# Fitting an antibody to the head-to-tail stopper

The patch of the head-to-tail stopper that this antibody covers has two parts: an N-terminal loop mixing acidic and small hydrophobic side chains, and neighbouring strands bearing tryptophan, glutamine and histidine.

Target: MIDEAVLPHLVDVLTAGTRTDRYGNEVEDWASPSRQSARAWMQQQTSAEETDQRNAQIGEWTLICNPVDVDGNPLAVTGASRVEWNSSTFEVAGPAGPAWSPEELHHYEVRLRVVEG

Starting antibody variable domains: VH: DVQLQESGPSLVKPSQTLSLTCSVTGDSSKIYYLSWIRKFPGNRLEYMGYVNRKGKARYNPSLKSRISITRDTSKNQYYLDLNSVTTEDTATYYCANGIFEYWGQGTLVTVSA VL: DIVLTQSPATLSVTPGNSVSLSCRASQSIYYLLHWYQQKSHESPRLLIKYASVLESGIPSRFRGRGRGTRFRLSINSVETEDFGMYFCQQLFKFPFTFGGGTKLEIK

Predicted complex (target, then binder):
């Protein structure tokens, strides 16, 4: 795992609940999502060549975080996850990117897209 | 903003303990982790370790348990103790925050008989 | 420990020309690399965070790029104030080791 000393941002990772519809299918339920806070680094991908962060809420982002929340509970970031940070909501944009050390899951590197409200 | 400043003796004899203080002024709420880094003659940097606000510390194994990093949150001060020094410990010592945005000015410590 | 190898060890350049400094990690460190400048008798100055994010107050002629094991710091149109030591540091695995440095000097 990445040492929290170098993860300055605090994000919330949201996971939908599930419910069974009238046909027996399992579907997402965003009425009361579970929420886990995690230490992270949030980085805007389109700003790599710019010095001005004025467009931080627009475009694609990268989330770097550990597979644990701030309470030490397991945390998974999947294609269905949502992320809240800095008064913005993000959705996973592409495949989840688990990063491995030789022997274990080390951290997540996840592409995000801002959800405009 | 936040300012960091190292203080302590500039000369320490071999076998003694090197003790330094990092004082934090300004917005101390920006210091969640406090790190110590040293620069040897010849421009080699070594990361020494950190302590957080809850007193959890982590040390570079290269220092072989000679190192202690502690804090006094009521004084906004952080401390480095390095035991059993030799001339190989002659370096400029810096404190910095956890993501290394803020650095003290550094203090040169010479270990000499 | 993760070893960072910086090259070249010394780089001589005429002001106005552009340069590129290399940092290679002994294993993948993803984006988790900082770049620093250190002039004589000064503290290290953070230039680039997490491979590519320019620190506030750093001129836009400095640019970082890379991912995995290979990273570069570019200085477009070097100015006389840019001469000094440059270090990379990895943040992937404790202890947060530094590279051996590149000395940027006037040609």

Numbering runs sequentially along each chain and follows no antibody scheme. All structures, and the effects of all changes, are computed rather than measured. Each round modifies the parent sequence, meaning the best design so far.

## Round 1

After heavy-chain R58L and light-chain Y31Q, the antibody is predicted to bind as before. Heavy-chain Leu58 gives up a salt bridge to target Asp3, while light-chain Gln31 replaces packing against target Glu109 with a hydrogen bond. The effects may cancel, and neither change is kept.

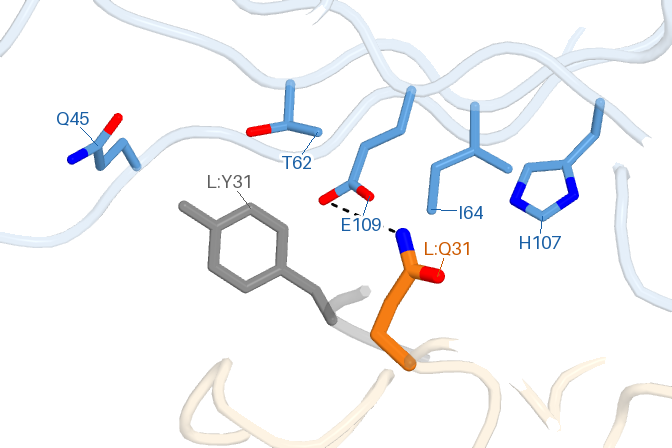
Light-chain Y31Q near target Ile64 and Glu109, with the old side chain gray, the new one orange and target residues blue. Here and below, any dashes link polar atoms that lie close in one sampled model; the description keeps to bonds found in a majority of the models.

## Round 2

If heavy-chain R58H and light-chain S52E are introduced, the target is expected to find a looser partner. The salt bridge to target Asp3 becomes a hydrogen bond, and light-chain position 52 loses its hydrogen bond to target Gln43. Round 1 tolerates losing both original contacts, so adding negative charge against an acidic target may be the problem. The parent sequence stays.

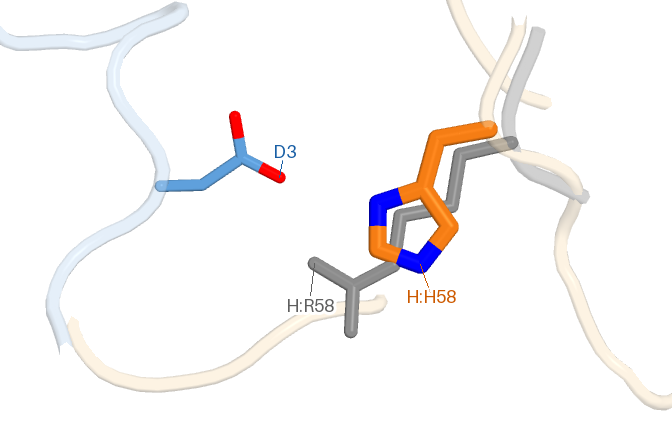
Heavy-chain R58H beside target Asp3.

## Round 3

The light-chain S52M and L91F variant is predicted to bind about as strongly as the parent sequence. Methionine cannot keep serine's hydrogen bond to target Gln43, while phenylalanine rests against target Val6 just as leucine does. Neither change carries forward.

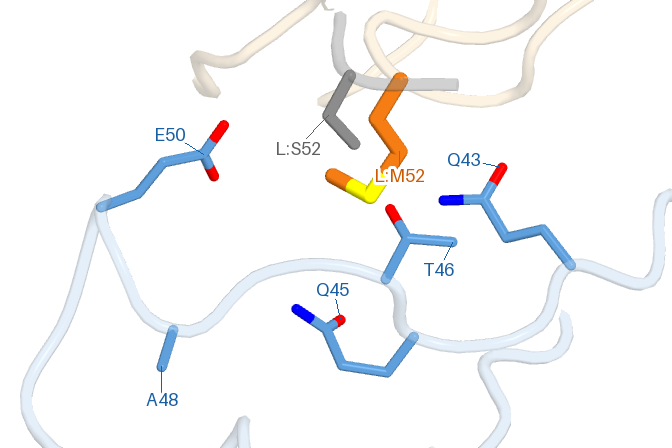
Light-chain S52M near target Gln43, Gln45 and Glu50.

## Round 4

With light-chain Y31D and F92A, the modelled antibody binds about as tightly. Aspartate sits near the like-charged target Glu109, and alanine gives up packing against target His106 and His107. The antibody shifts, however, and new heavy-chain contacts with target Arg39 and Glu4 may compensate. The pair is set aside.

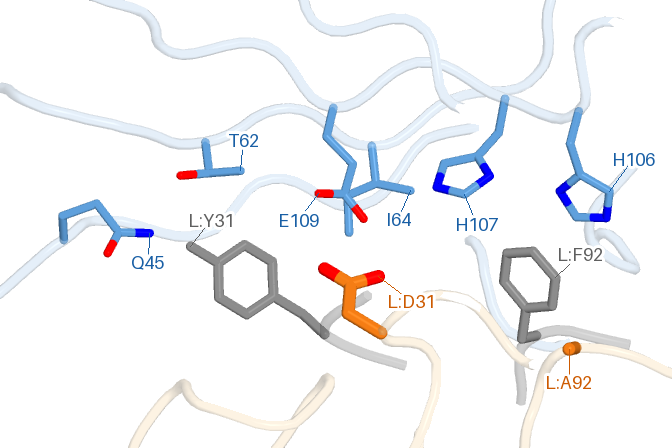
Light-chain Y31D and F92A near target His106, His107 and Glu109.

## Round 5

Heavy-chain Y33K with light-chain Y50F gives far looser predicted binding. In the parent sequence, which stays, heavy-chain Tyr33 lies against target Glu4 and Ala5, and light-chain Tyr50 hydrogen-bonds to the backbone of target Val6. The changes remove the first ring and the second hydroxyl, but the variant cannot be placed reliably enough to read its contacts.

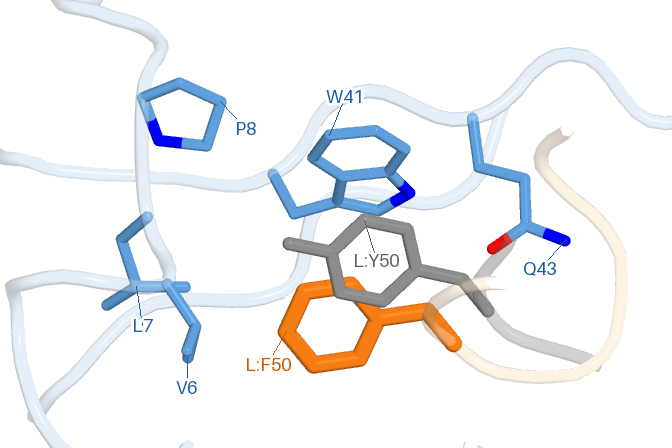
Light-chain Y50F with target Val6 and Trp41.

## Round 6

Predicted binding by the heavy-chain Y33K and light-chain Y30T variant falls far behind that of the parent sequence. Threonine removes a ring that meets target Ala99 and His107, and again no reliable complex emerges. The shared Y33K is the natural suspect, though it is never tested alone. Both changes are dropped.

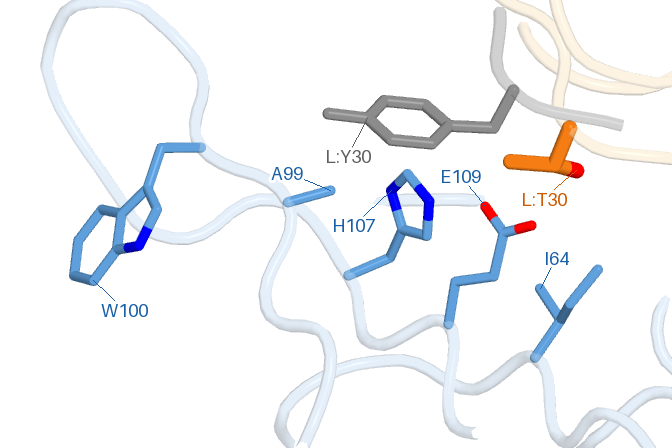
Light-chain Y30T with target Ala99 and His107.

## Round 7

After light-chain F94L and F96V, the antibody is expected to bind more loosely. Leucine gains contact with target Asp3, but valine loses phenylalanine's hold on target Asp3 and Val6, perhaps because it is too short. The parent sequence stands.

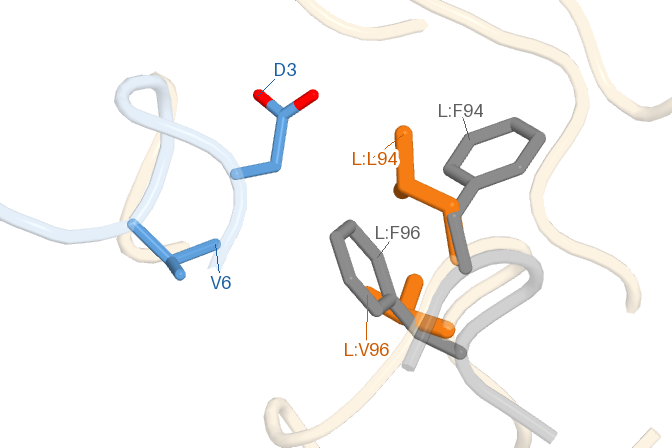
Light-chain F94L and F96V near target Asp3 and Val6.

## Round 8

If heavy-chain G98M and light-chain Y50V are built in, the antibody becomes a looser predicted partner. Methionine reaches target Ala5 and Pro8, while valine still meets target Trp41 but loses the backbone hydrogen bond to target Val6. The antibody shifts, possibly to accommodate bulk in place of glycine. Neither change is kept.

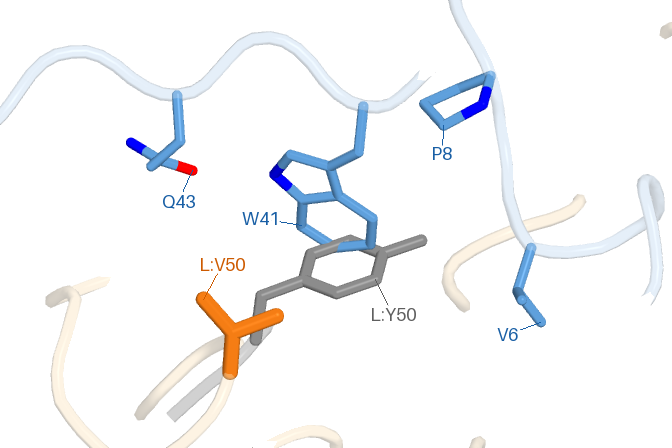
Light-chain Y50V near target Val6 and Trp41.

## Round 9

The light-chain Y50I and S52T variant is predicted to bind more strongly, and becomes the parent sequence. Isoleucine trades the backbone hydrogen bond for broader packing across target Trp41, Gln43, Thr62 and Ile64. Threonine loses serine's bond to target Gln43, while heavy-chain Tyr33 and Lys56 gain polar contacts with target Glu4. The new contacts may together outweigh the lost bonds.

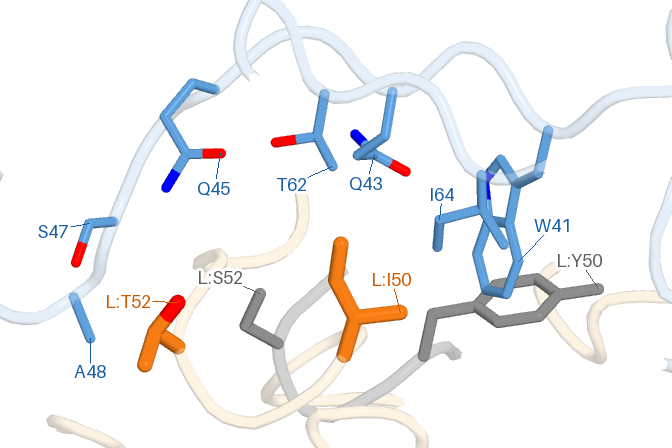
Light-chain Y50I and S52T near target Trp41, Gln43, Gln45 and Ile64.

## Round 10

With light-chain Y30I and V53N, the modelled antibody binds less tightly. Isoleucine meets target His106 but forfeits tyrosine's contacts with target Ala99, His107 and the Trp100 backbone. Polar asparagine loses valine's packing against target Gln43. Either loss could matter, and both changes are discarded.

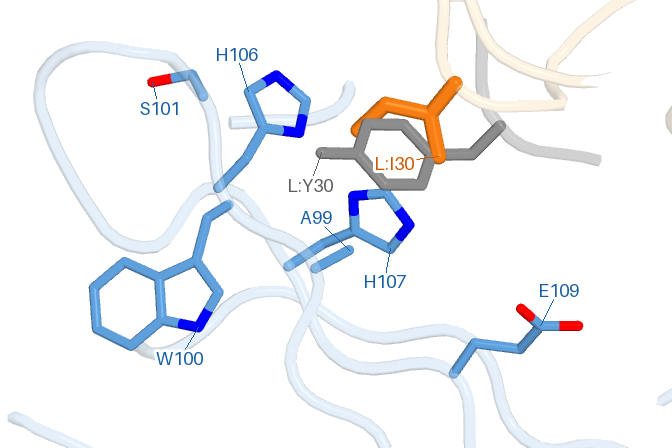
Light-chain Y30I near target Ala99, Trp100, His106 and His107.

## Round 11

Heavy-chain Y50R with light-chain L91I gives tighter predicted binding, and both join the parent sequence. Arginine turns a hydrogen bond to target Asp3 into a salt bridge and still touches target Ala5. Isoleucine keeps leucine's contact with target Val6, though not Trp41. A second positive charge beside the aspartate is a plausible explanation.

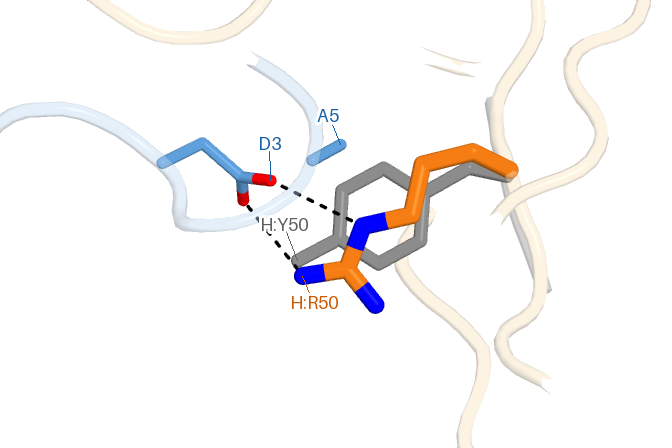
Heavy-chain Y50R near target Asp3 and Ala5, with the old antibody overlaid on the new pose.

## Round 12

Predicted binding by the heavy-chain Y33L and F100I variant trails the parent sequence by a wide margin. No dependable complex emerges. Heavy-chain Phe100 only grazes target Val6, so suspicion again falls on removing the ring beside target Glu4 and Ala5. The pair is dropped.

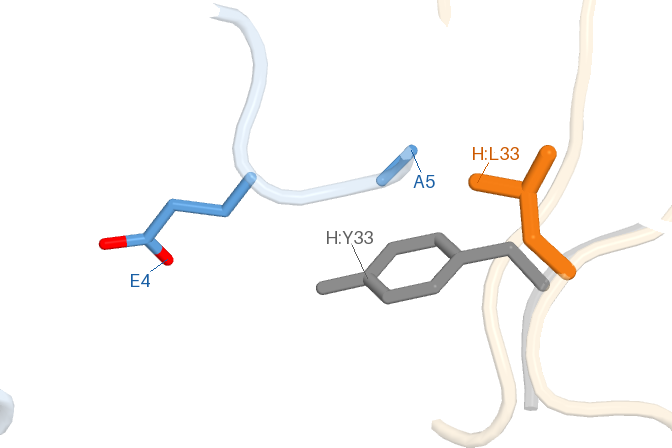
Heavy-chain Y33L with target Glu4 and Ala5.

## Round 13

After heavy-chain Y33V and R58N, the antibody is expected to bind more loosely. Valine reaches target Ala5 but not Glu4, asparagine loses the salt bridge to target Asp3, and the antibody shifts. Thinner coverage of the acidic loop may be responsible. The parent sequence stays.

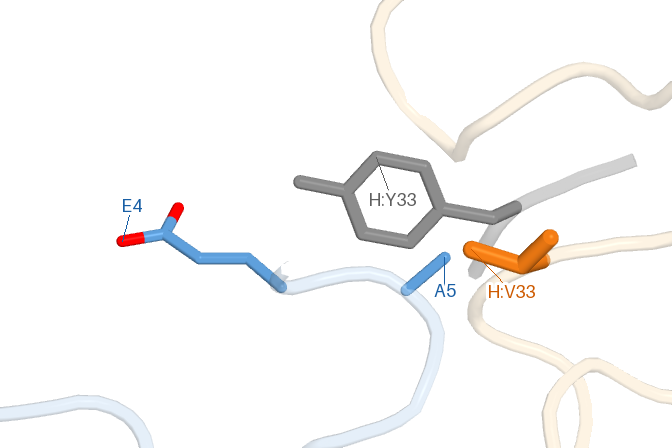
Heavy-chain Y33V near target Glu4 and Ala5.

## Round 14

If light-chain Y31V and V53F are introduced, the target is predicted to find a tighter partner. Valine largely withdraws from target Ile64 and Glu109, while phenylalanine extends packing from target Gln43 to Gln45. A broad ring may suit these flat amide groups, though the changes are not tested separately. Both enter the parent sequence.

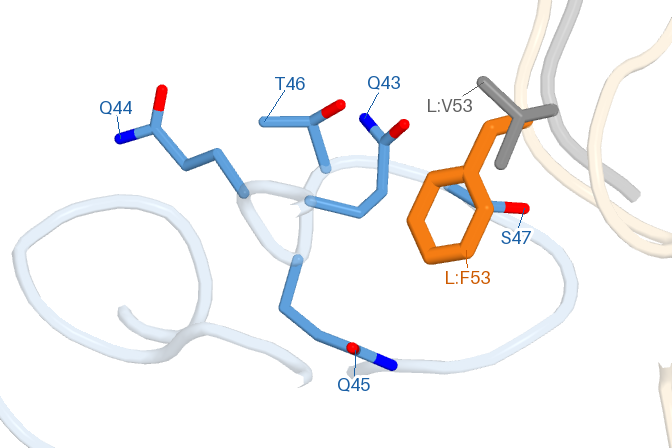
Light-chain V53F near target Gln43 and Gln45.

## Round 15

The light-chain I50Y and T52S variant is predicted to bind about as strongly, and is not adopted. Tyrosine regains its backbone bond to target Val6 but lacks isoleucine's contact with target Gln43. Neither threonine nor serine steadily touches the target. Reversing round 9 thus costs little here, suggesting that its benefit depends on the surrounding sequence.

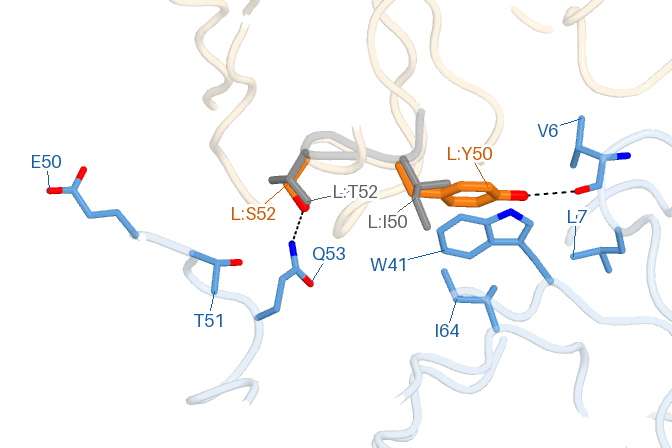
Light-chain I50Y and T52S with target Val6, Trp41 and Ile64.

## Round 16

With heavy-chain G98Y and light-chain F53Y, the modelled antibody binds less tightly. Light-chain Tyr53 keeps both target glutamine contacts, and heavy-chain Tyr98 adds packing against target Ala5 and Pro8, while light-chain Phe94 loses target Asp3. The contacts offer no clear cause, but as in round 8, replacing glycine may strain its loop. Neither change is kept.

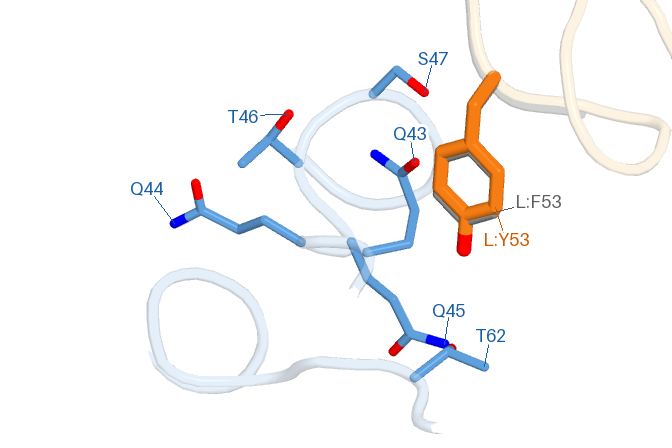
Light-chain F53Y near target Gln43 and Gln45.

## Round 17

Light-chain I50Y with I91L leaves predicted binding on par with the parent sequence, which stays. Tyrosine again bonds to the backbone of target Val6, and leucine covers that valine as isoleucine does. This hints, without proving it, that the arginine matters more in round 11.

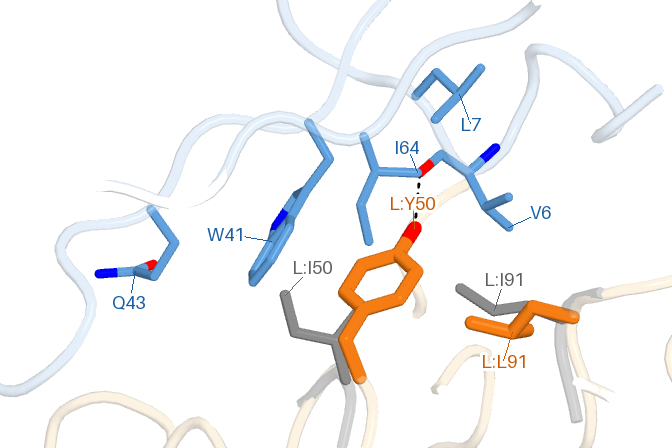
Light-chain I50Y and I91L near target Val6 and Trp41.

## What this target wants

The best design comes from round 14 and is predicted to bind far more tightly than the start. It carries heavy-chain Y50R and light-chain Y31V, Y50I, S52T, V53F and L91I.

Final sequence: VH: DVQLQESGPSLVKPSQTLSLTCSVTGDSSKIYYLSWIRKFPGNRLEYMGRVNRKGKARYNPSLKSRISITRDTSKNQYYLDLNSVTTEDTATYYCANGIFEYWGQGTLVTVSA VL: DIVLTQSPATLSVTPGNSVSLSCRASQSIYVLLHWYQQKSHESPRLLIKIATFLESGIPSRFRGRGRGTRFRLSINSVETEDFGMYFCQQIFKFPFTFGGGTKLEIK

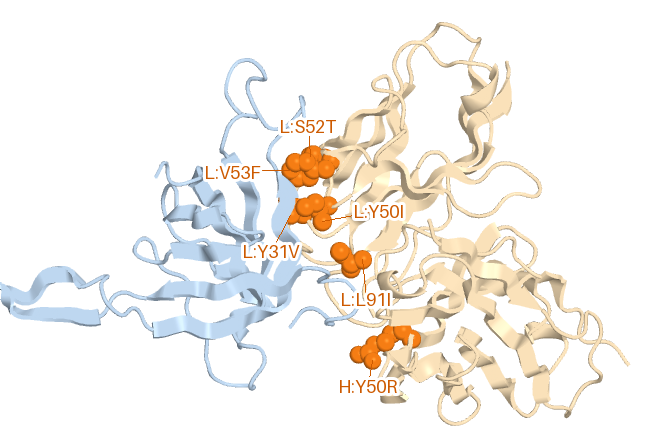
The final complex, with the target pale blue, the antibody pale orange and side chains that differ from the start as orange spheres.

At the target's N-terminal loop, the predictions favor positive charge framed by aromatic rings: heavy-chain Arg50 and Arg58 at target Asp3, heavy-chain Tyr33 over target Glu4 and Ala5, and light-chain Phe96 against target Val6. Light-chain position 91 accepts several hydrophobic side chains.

Along the strands, they favor broad packing, with light-chain Tyr30 at target Ala99 and His107, isoleucine or tyrosine at light-chain position 50 against target Trp41, and light-chain Phe53 across target Gln43 and Gln45. Light-chain positions 31 and 52 are more forgiving.

Because every change comes paired, these preferences are inferences. The predictions argue most strongly against replacing heavy-chain Tyr33, and also against enlarging heavy-chain Gly98, shrinking light-chain Tyr30 or Phe96, or placing glutamate at light-chain position 52.